Tuning an antibody Fv against YedF

The target is the sulfurtransferase-like selenium metabolism protein YedF from Eubacteriales.

Target sequence (residues written without a prefix): MKNESDPKLVILISKDAMGDGSKELGRILIKSYLATLVDLPQTPSHLIFVNAGVFLTAKDSAVLEDLKDLEAKGTRILSCGTCINFFELGEPAVGTVSNMQTISGLMASAERLISL

Starting Fv (heavy chain H: and light chain L:, each numbered sequentially): VH: QVQLVQSGAEVKKPGASVKLSCKASGYDFDELNLHWVRQAPGQSLEWLGWINQERDFTQYSQKFQDRVTITRDTSARTSYMELSSLRSGDTAVYFCARTGAVSLNNALEYWGKGTLVTVSS VL: DIQMTQSPDSLAVSLGERATINCKSSQSLLFEEEGKDFLAWYQQKPGQPPKVLIYWGSTRESGVPDRFSASGSGTDFTLTISSLQAADVAVYYCHQNHNSTRTFGQGTKVEIK

Predicted complex (target, then binder):
Amino acid sequence: MKNESDPKLVILISKDAMGDGSKELGRILIKSYLATLVDLPQTPSHLIFVNAGVFLTAKDSAVLEDLKDLEAKGTRILSCGTCINFFELGEPAVGTVSNMQTISGLMASAERLISL
Amino acid sequence: QVQLVQSGAEVKKPGASVKLSCKASGYDFDELNLHWVRQAPGQSLEWLGWINQERDFTQYSQKFQDRVTITRDTSARTSYMELSSLRSGDTAVYFCARTGAVSLNNALEYWGKGTLVTVSS
Amino acid sequence: DIQMTQSPDSLAVSLGERATINCKSSQSLLFEEEGKDFLAWYQQKPGQPPKVLIYWGSTRESGVPDRFSASGSGTDFTLTISSLQAADVAVYYCHQNHNSTRTFGQGTKVEIK
């Protein structure tokens, strides 16, 4: 089982869309981005979902298959527990529930952090 | 003040569909989920599902997922619940409900008055 | 689905006496990060929608009289009315919101003896 001891590329996703312009376009873009990550030679070590980003790991999310493919390639997928509770989403359909202490540690120790 | 105004009573025959509405008004709760819950006469409450109106995202009860559809009209601040393939066991009062503001408790603090749906031949 | 079982189904209590309602879930409702339970108690009177009494397992909602109290954690929960009043005649439900599937107990009808 992989763990958090070696965070290399960590991607923090704080919204259920990419960018702040059009919501409709932003939803298309975040799906395209995650699908593209699946096909890259090197996948991120961690994807971390906070705030409205936790909708992306929830049951019936449009990006679940892409996230499952990333998880199958070894990406650790973490969703903020407080955020899940706020939005009433329940158990994520992919990845695991995490807390801010773990998330903060990964962000602070990442070799490279991308924040979306 | 949060108010949930529901559409009027419906009488339907078995096999039909019903579409109920719930109009939300109030300042504090636009990002909170709107839930649908029903209660058959003399029975307990059954949760049907919720919609996050802002994100157009839904979750459904496993029991009802094949027959229930929850939608919204963003400009009208209105949610709709449609139940298809009605049977006599669907006779119930259908409520819409929301959680309170800024609360992590997720208790359903605001309820509509309910809409009676009667299914009879 | 998390099953919620209440006991008893009905309860007759003299005015001023204690009423006790039990609720059991098929899975733990504990939110470990906060040390609180995803459990609420509702009161419902005829012809009305439910009214929340208790949330987080034991926290009284604003405006609810202190004769209502709740205890328990994990899978076993109790609602207590310390001195029953006429206004407390109602059906009481426990409700879990631990996951996306929300479920209510079957209800407990409280009547005056």

All structures are computed, and each binding outcome is a prediction from a modeled interface rather than a measurement.

In the first trial, H:R55I and H:F57T together reduce predicted binding. Both lie in CDR-H2. H:I55 still touches F55 and makes a backbone hydrogen bond to R27, but cannot replace the arginine's salt bridge to D16. The small H:T57 keeps F55 and loses L89. The pose also shifts, breaking hydrogen bonds to E88 and N85. The starting design remains the reference.

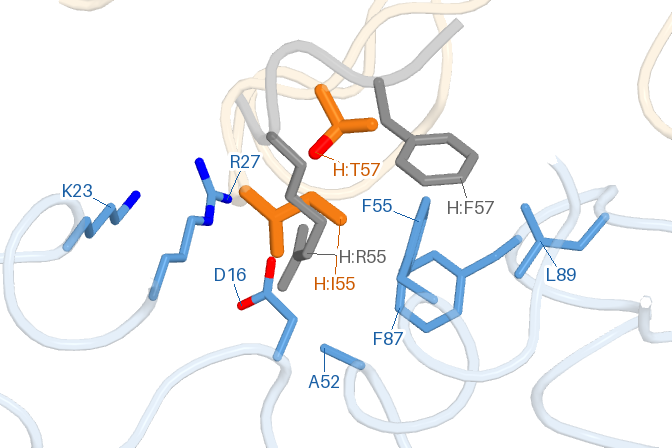
H:R55I and H:F57T near D16, R27, F55 and L89, with old side chains gray, new ones orange and target residues blue. In every panel, a dashed line is a polar contact in that particular model; the description keeps to bonds found in a majority of the models.

The variant with H:N33I in CDR-H1 and L:E33Y in CDR-L1 shows a large predicted loss of affinity. H:N33 hydrogen-bonds to E88 and the backbone of F87, which an isoleucine side chain cannot do, while L:E33 rests against N99. The variant has no reliable modeled pose, so its contacts cannot be read, and it is dropped.

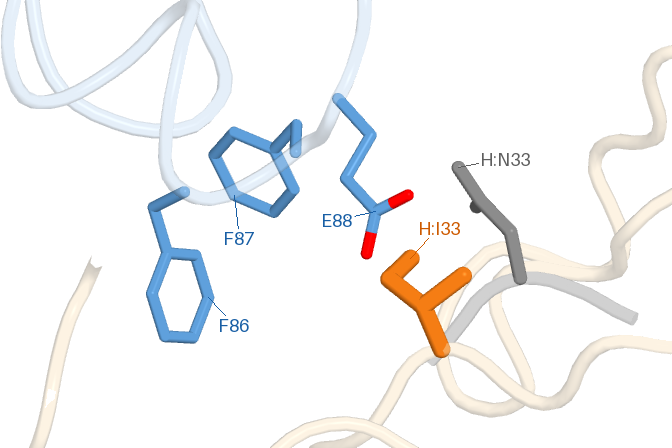
H:N33I with F86, F87 and E88.

When H:W50D and H:L104S are introduced into the reference, predicted binding weakens. In CDR-H2, a tryptophan lying against E88 and L89 gives way to a negative charge beside E88, which probably repels it. In CDR-H3, the leucine covers F86 and bonds to N85 through its backbone, whereas serine holds no stable contact. Neither change is kept.

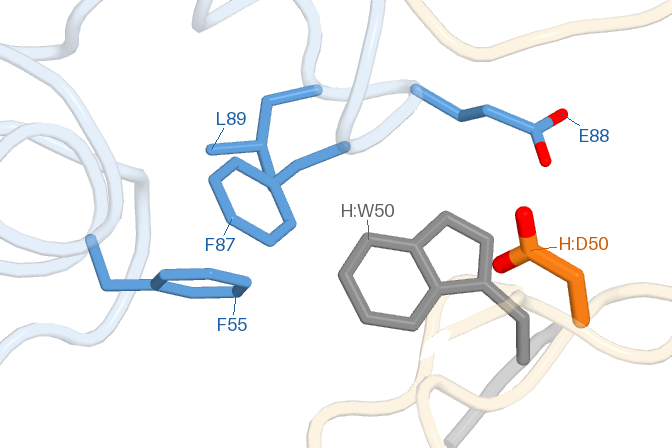
H:W50D with F55, E88 and L89.

The next pair, H:R55Y and L:E33S, improves predicted affinity. H:Y55 gives up the salt bridge to D16 but nestles against D16, A52, F55 and F87, and its backbone bonds to R27. A broad ring plausibly suits this largely nonpolar patch better than arginine does. L:S33 only grazes G81 and V97, while neighboring L:E34 gains a hydrogen bond to T82. The credit cannot be divided, and the pair becomes the reference.

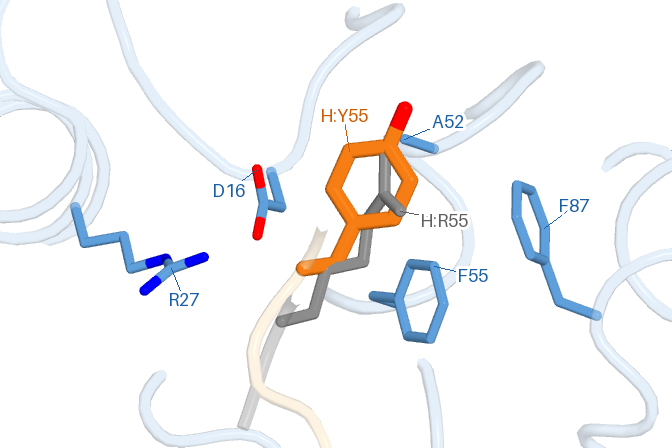
H:R55Y with D16, R27, A52, F55 and F87.

If you now make H:F57Y, predicted binding goes up. The ring stays against F55, A58 and L89, and the tyrosine adds a hydrogen bond to the backbone of K59. The likely benefit is a hydroxyl that finds a polar partner without costing any packing. This change joins the reference.

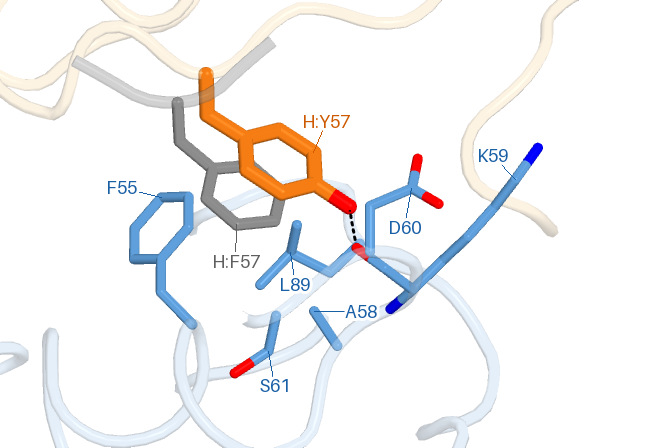
H:F57Y with F55, A58, K59 and L89.

The variant carrying H:N106K and L:F31N is predicted to bind better. In CDR-H3, H:N106 hydrogen-bonds to N85, whereas the longer lysine bonds to the backbone of F86 and lies along F86 and E88, where its positive charge should be welcome. In CDR-L1, L:N31 trades the phenylalanine's contact with I84 for a hydrogen bond to N85. One chain thus takes over a partner that the other releases, and both changes are carried forward.

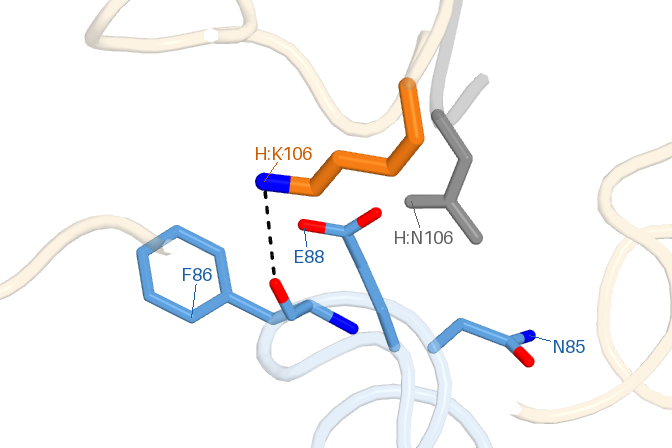
H:N106K with N85, F86 and E88.

In this binder, H:E54D with L:S33Y lowers predicted binding. The shorter H:D54 in CDR-H2 keeps its salt bridge and backbone bond to K23 but loses the backbone bond to R27. L:Y33 touches V97 in place of G81, perhaps because a ring cannot sit as close to that helix as serine can. The reference stands.

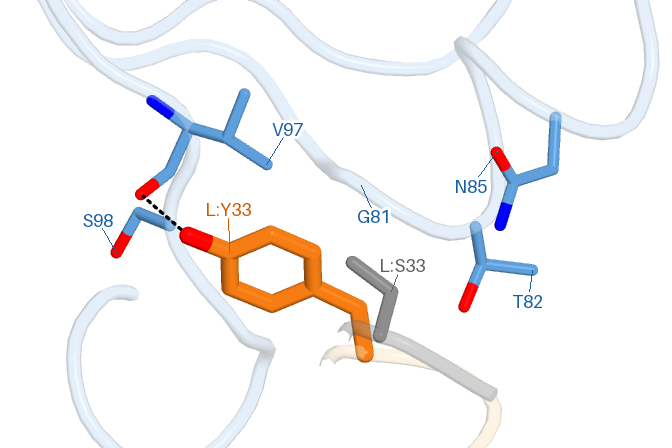
L:S33Y with G81, T82, N85 and V97.

H:Y57I on its own gives a predicted loss of affinity. Isoleucine retains F55 but loses A58, L89 and the hydrogen bond to K59. A greasy side chain alone seems a poor substitute for tyrosine's reach and polar tip, and the change is discarded.

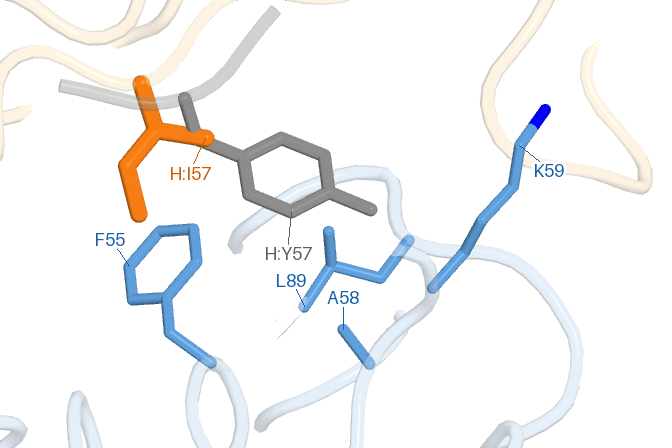
H:Y57I with F55, A58, K59 and L89.

When H:N33I and H:K106F enter the reference, predicted binding is greatly weakened. H:I33 touches F87 but forms no hydrogen bond to it or to E88. H:F106 leans on N85 and F86, without the lysine's backbone partner or its contact with E88. Both changes strip polar groups from around the same glutamate, a likely cause of the drop. Both trials containing H:N33I fare very badly, although neither isolates it. The pair is rejected.

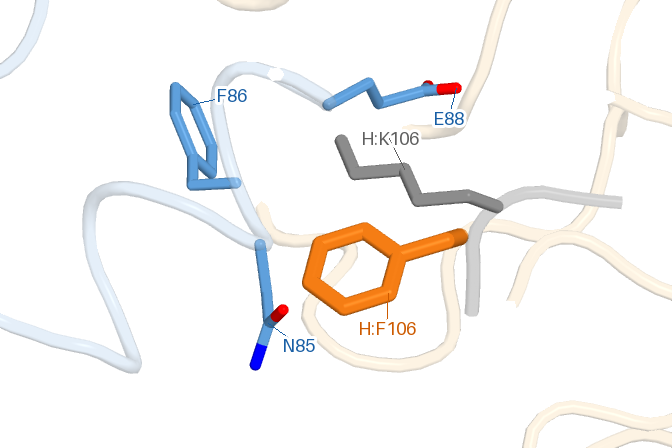
H:K106F with N85, F86 and E88.

Combining H:H35K with H:Y57W sharply weakens predicted affinity. At the end of CDR-H1, H:K35 turns the histidine's hydrogen bond to E88 into a salt bridge, but H:N33 loses its hold on that residue. The bulkier H:W57 touches F55 and S61, leaving A58, K59 and L89. A new salt bridge evidently does not guarantee a net gain, and the reference is retained.

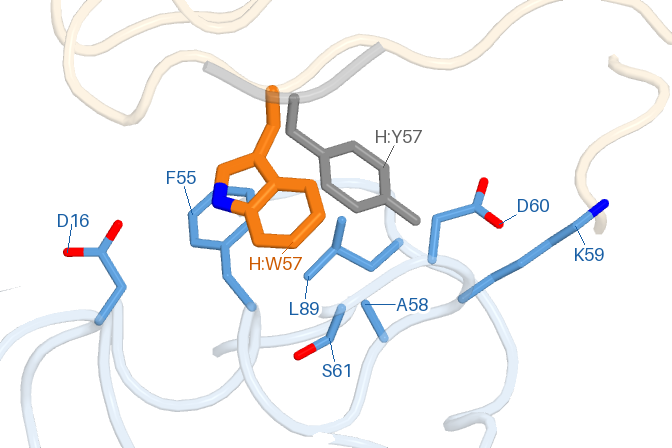
H:Y57W with F55, A58, K59, S61 and L89.

If you make H:L32F and L:S100T, predicted binding falls steeply. H:L32 in CDR-H1 brushes F86, while phenylalanine finds no lasting contact. L:S100 in CDR-L3 sits against L89, but threonine only skims E88, L89 and G90. H:L104 also lets go of T82. These modest differences do not explain so large a drop, and neither change is kept.

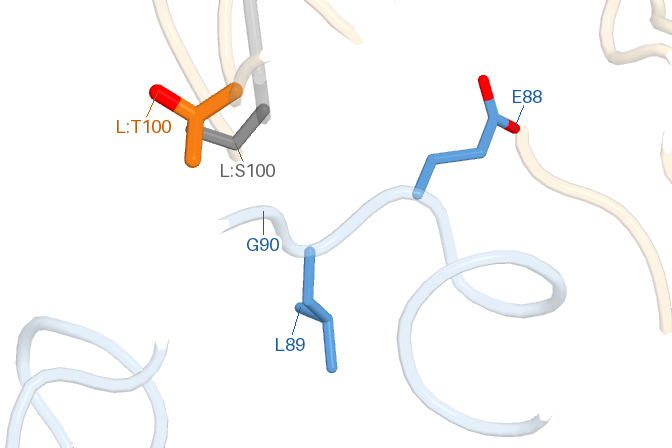
L:S100T with E88, L89 and G90.

With L:E34Y in CDR-L1, predicted binding is impaired. The glutamate only brushes T82 and N85, whereas tyrosine settles against N85. Across the interface, H:Y57 exchanges A58, K59 and L89 for a hydrogen bond to D16. The contacts offer no clear cause, but closer local packing is not enough to displace the reference.

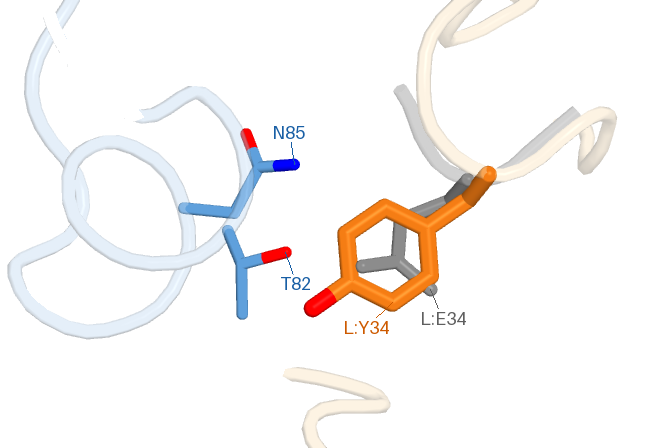
L:E34Y with T82 and N85.

In this binder, H:D56N with H:Y57D reduces predicted binding. Neutralizing H:D56 in CDR-H2 removes a salt bridge to R27, and the short H:D57 reaches only F55. Nearby, H:N52 loses F55 and H:E54 loses its backbone bond to K23. Moving the negative charge along by one position appears to loosen the loop's grip, and the variant is set aside.

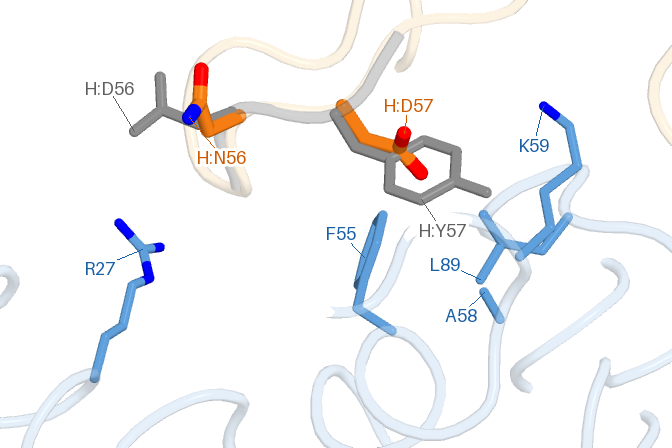
H:D56N and H:Y57D with R27, F55, K59 and L89.

The variant with H:Y57E and L:S33T has about the same predicted affinity as the reference. L:T33 touches G81 just as serine does. H:E57 keeps F55, loses the tyrosine's other partners and brings a like charge near D16. New contacts from H:L32 to F86 and H:Y55 to R27 might compensate, but they also appear with H:Y57I, so the tie is unexplained. The reference stays, although a ring at H:57 is apparently not indispensable.

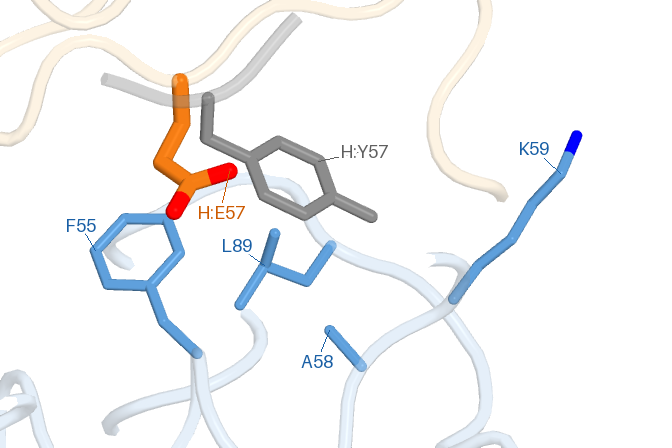
H:Y57E with F55, A58, K59 and L89.

When H:N52D and H:Y55R are introduced, predicted binding is weakened. H:D52 in CDR-H2 touches F55 as asparagine does, but places a charge against that ring. The restored H:R55 contacts F55 and F87, loses A52 and D16, and does not recover its original salt bridge. This fits a preference for tyrosine at H:55, though the aspartate may share the blame. Both are left out.

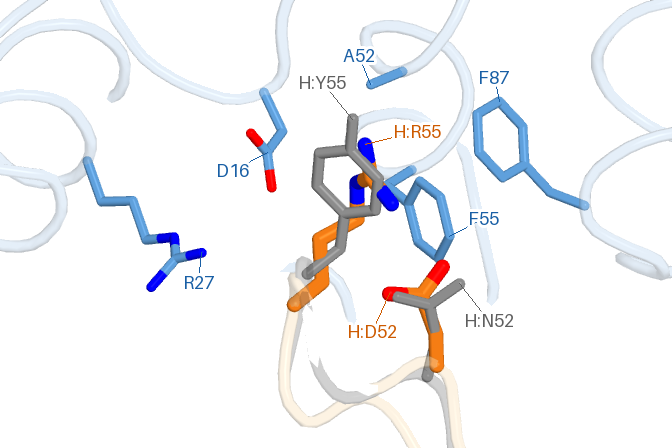
H:Y55R and H:N52D with D16, A52, F55 and F87.

Pairing H:Q59R with L:N99Q improves predicted affinity. At the edge of CDR-H2, glutamine scarcely reaches K59, while the longer arginine hydrogen-bonds to its backbone. In CDR-L3, L:Q99 merely swaps a faint contact with G90 for one with E88. H:Y57 leaves A58, K59 and L89 and bonds to D16, as it does with L:E34Y, but this time another residue takes over K59. That handover may explain the gain, and the pair becomes the reference.

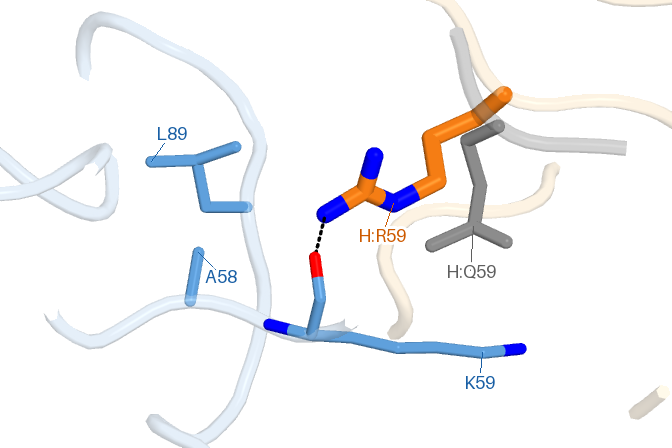
H:Q59R with A58, K59 and L89.

If you make H:E31Y and L:F38M, predicted binding goes down. H:Y31 in CDR-H1 only grazes F86 and F87, as the glutamate does. L:M38 in CDR-L1 loses the phenylalanine's packing against N85, and the contacts with G81 and T82 from L:S33 and H:L104 lapse. L:S33 and L:E34 gain hydrogen bonds to N85, but these apparently do not make up the difference. The changes are not adopted.

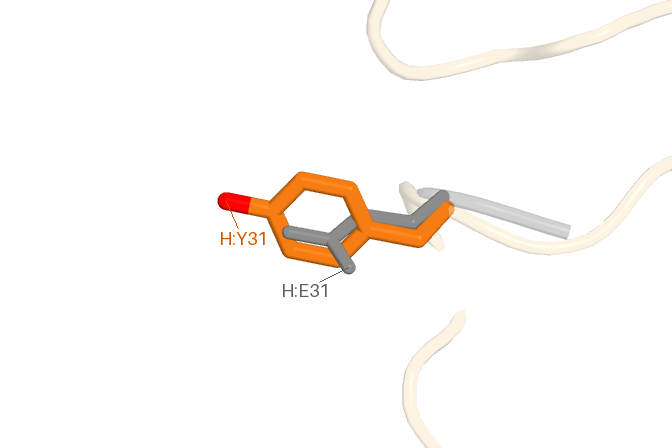
H:E31Y, with no target residue close enough to be drawn.

The best design overall carries H:R55Y, H:F57Y, H:Q59R, H:N106K, L:F31N, L:E33S and L:N99Q. It has a confidently modeled interface and is predicted to bind far better than the starting Fv.

Final sequence: VH: QVQLVQSGAEVKKPGASVKLSCKASGYDFDELNLHWVRQAPGQSLEWLGWINQEYDYTRYSQKFQDRVTITRDTSARTSYMELSSLRSGDTAVYFCARTGAVSLNKALEYWGKGTLVTVSS VL: DIQMTQSPDSLAVSLGERATINCKSSQSLLNESEGKDFLAWYQQKPGQPPKVLIYWGSTRESGVPDRFSASGSGTDFTLTISSLQAADVAVYYCHQNHQSTRTFGQGTKVEIK

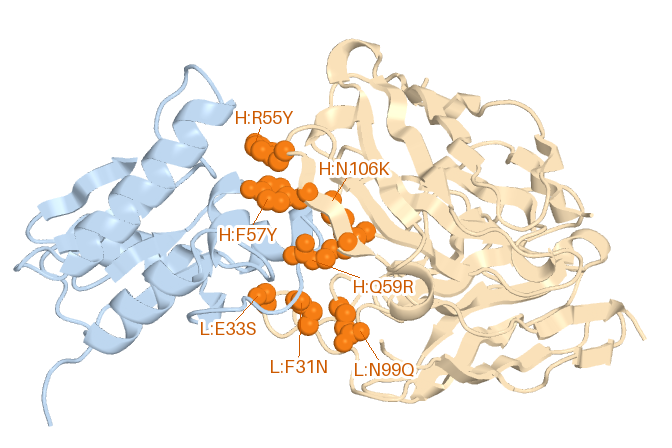
The final complex, with the target pale blue, the binder pale orange and side chains that differ from the start as orange spheres.

The predictions favor a polar, partly positive surround for the target's loop residue E88: hydrogen bonds from H:N33 and H:H35, a salt bridge from L:R102, and H:K106 alongside. Nonpolar contacts flank this center, with H:W50 against L89 and leucines at H:32 and H:104 against F86. N85 suits an amide partner at L:31 and a ring at L:38, while a small side chain at L:33 fits beside G81.

Around F55, the predictions favor tyrosines at H:55 and H:57, which combine broad packing with polar contacts. At the edges of this patch, they favor keeping H:E54 and H:D56 acidic near K23 and R27, and placing a long hydrogen-bond donor at H:59 to reach the backbone of K59.

They disfavor acidic or greasy replacements for the residues around E88, isoleucine at H:57, and extra bulk at L:34, with more caution due at H:32 and L:100. Most of these preferences come from paired changes, so they are firmest where a change is tried alone, at H:57 and L:34.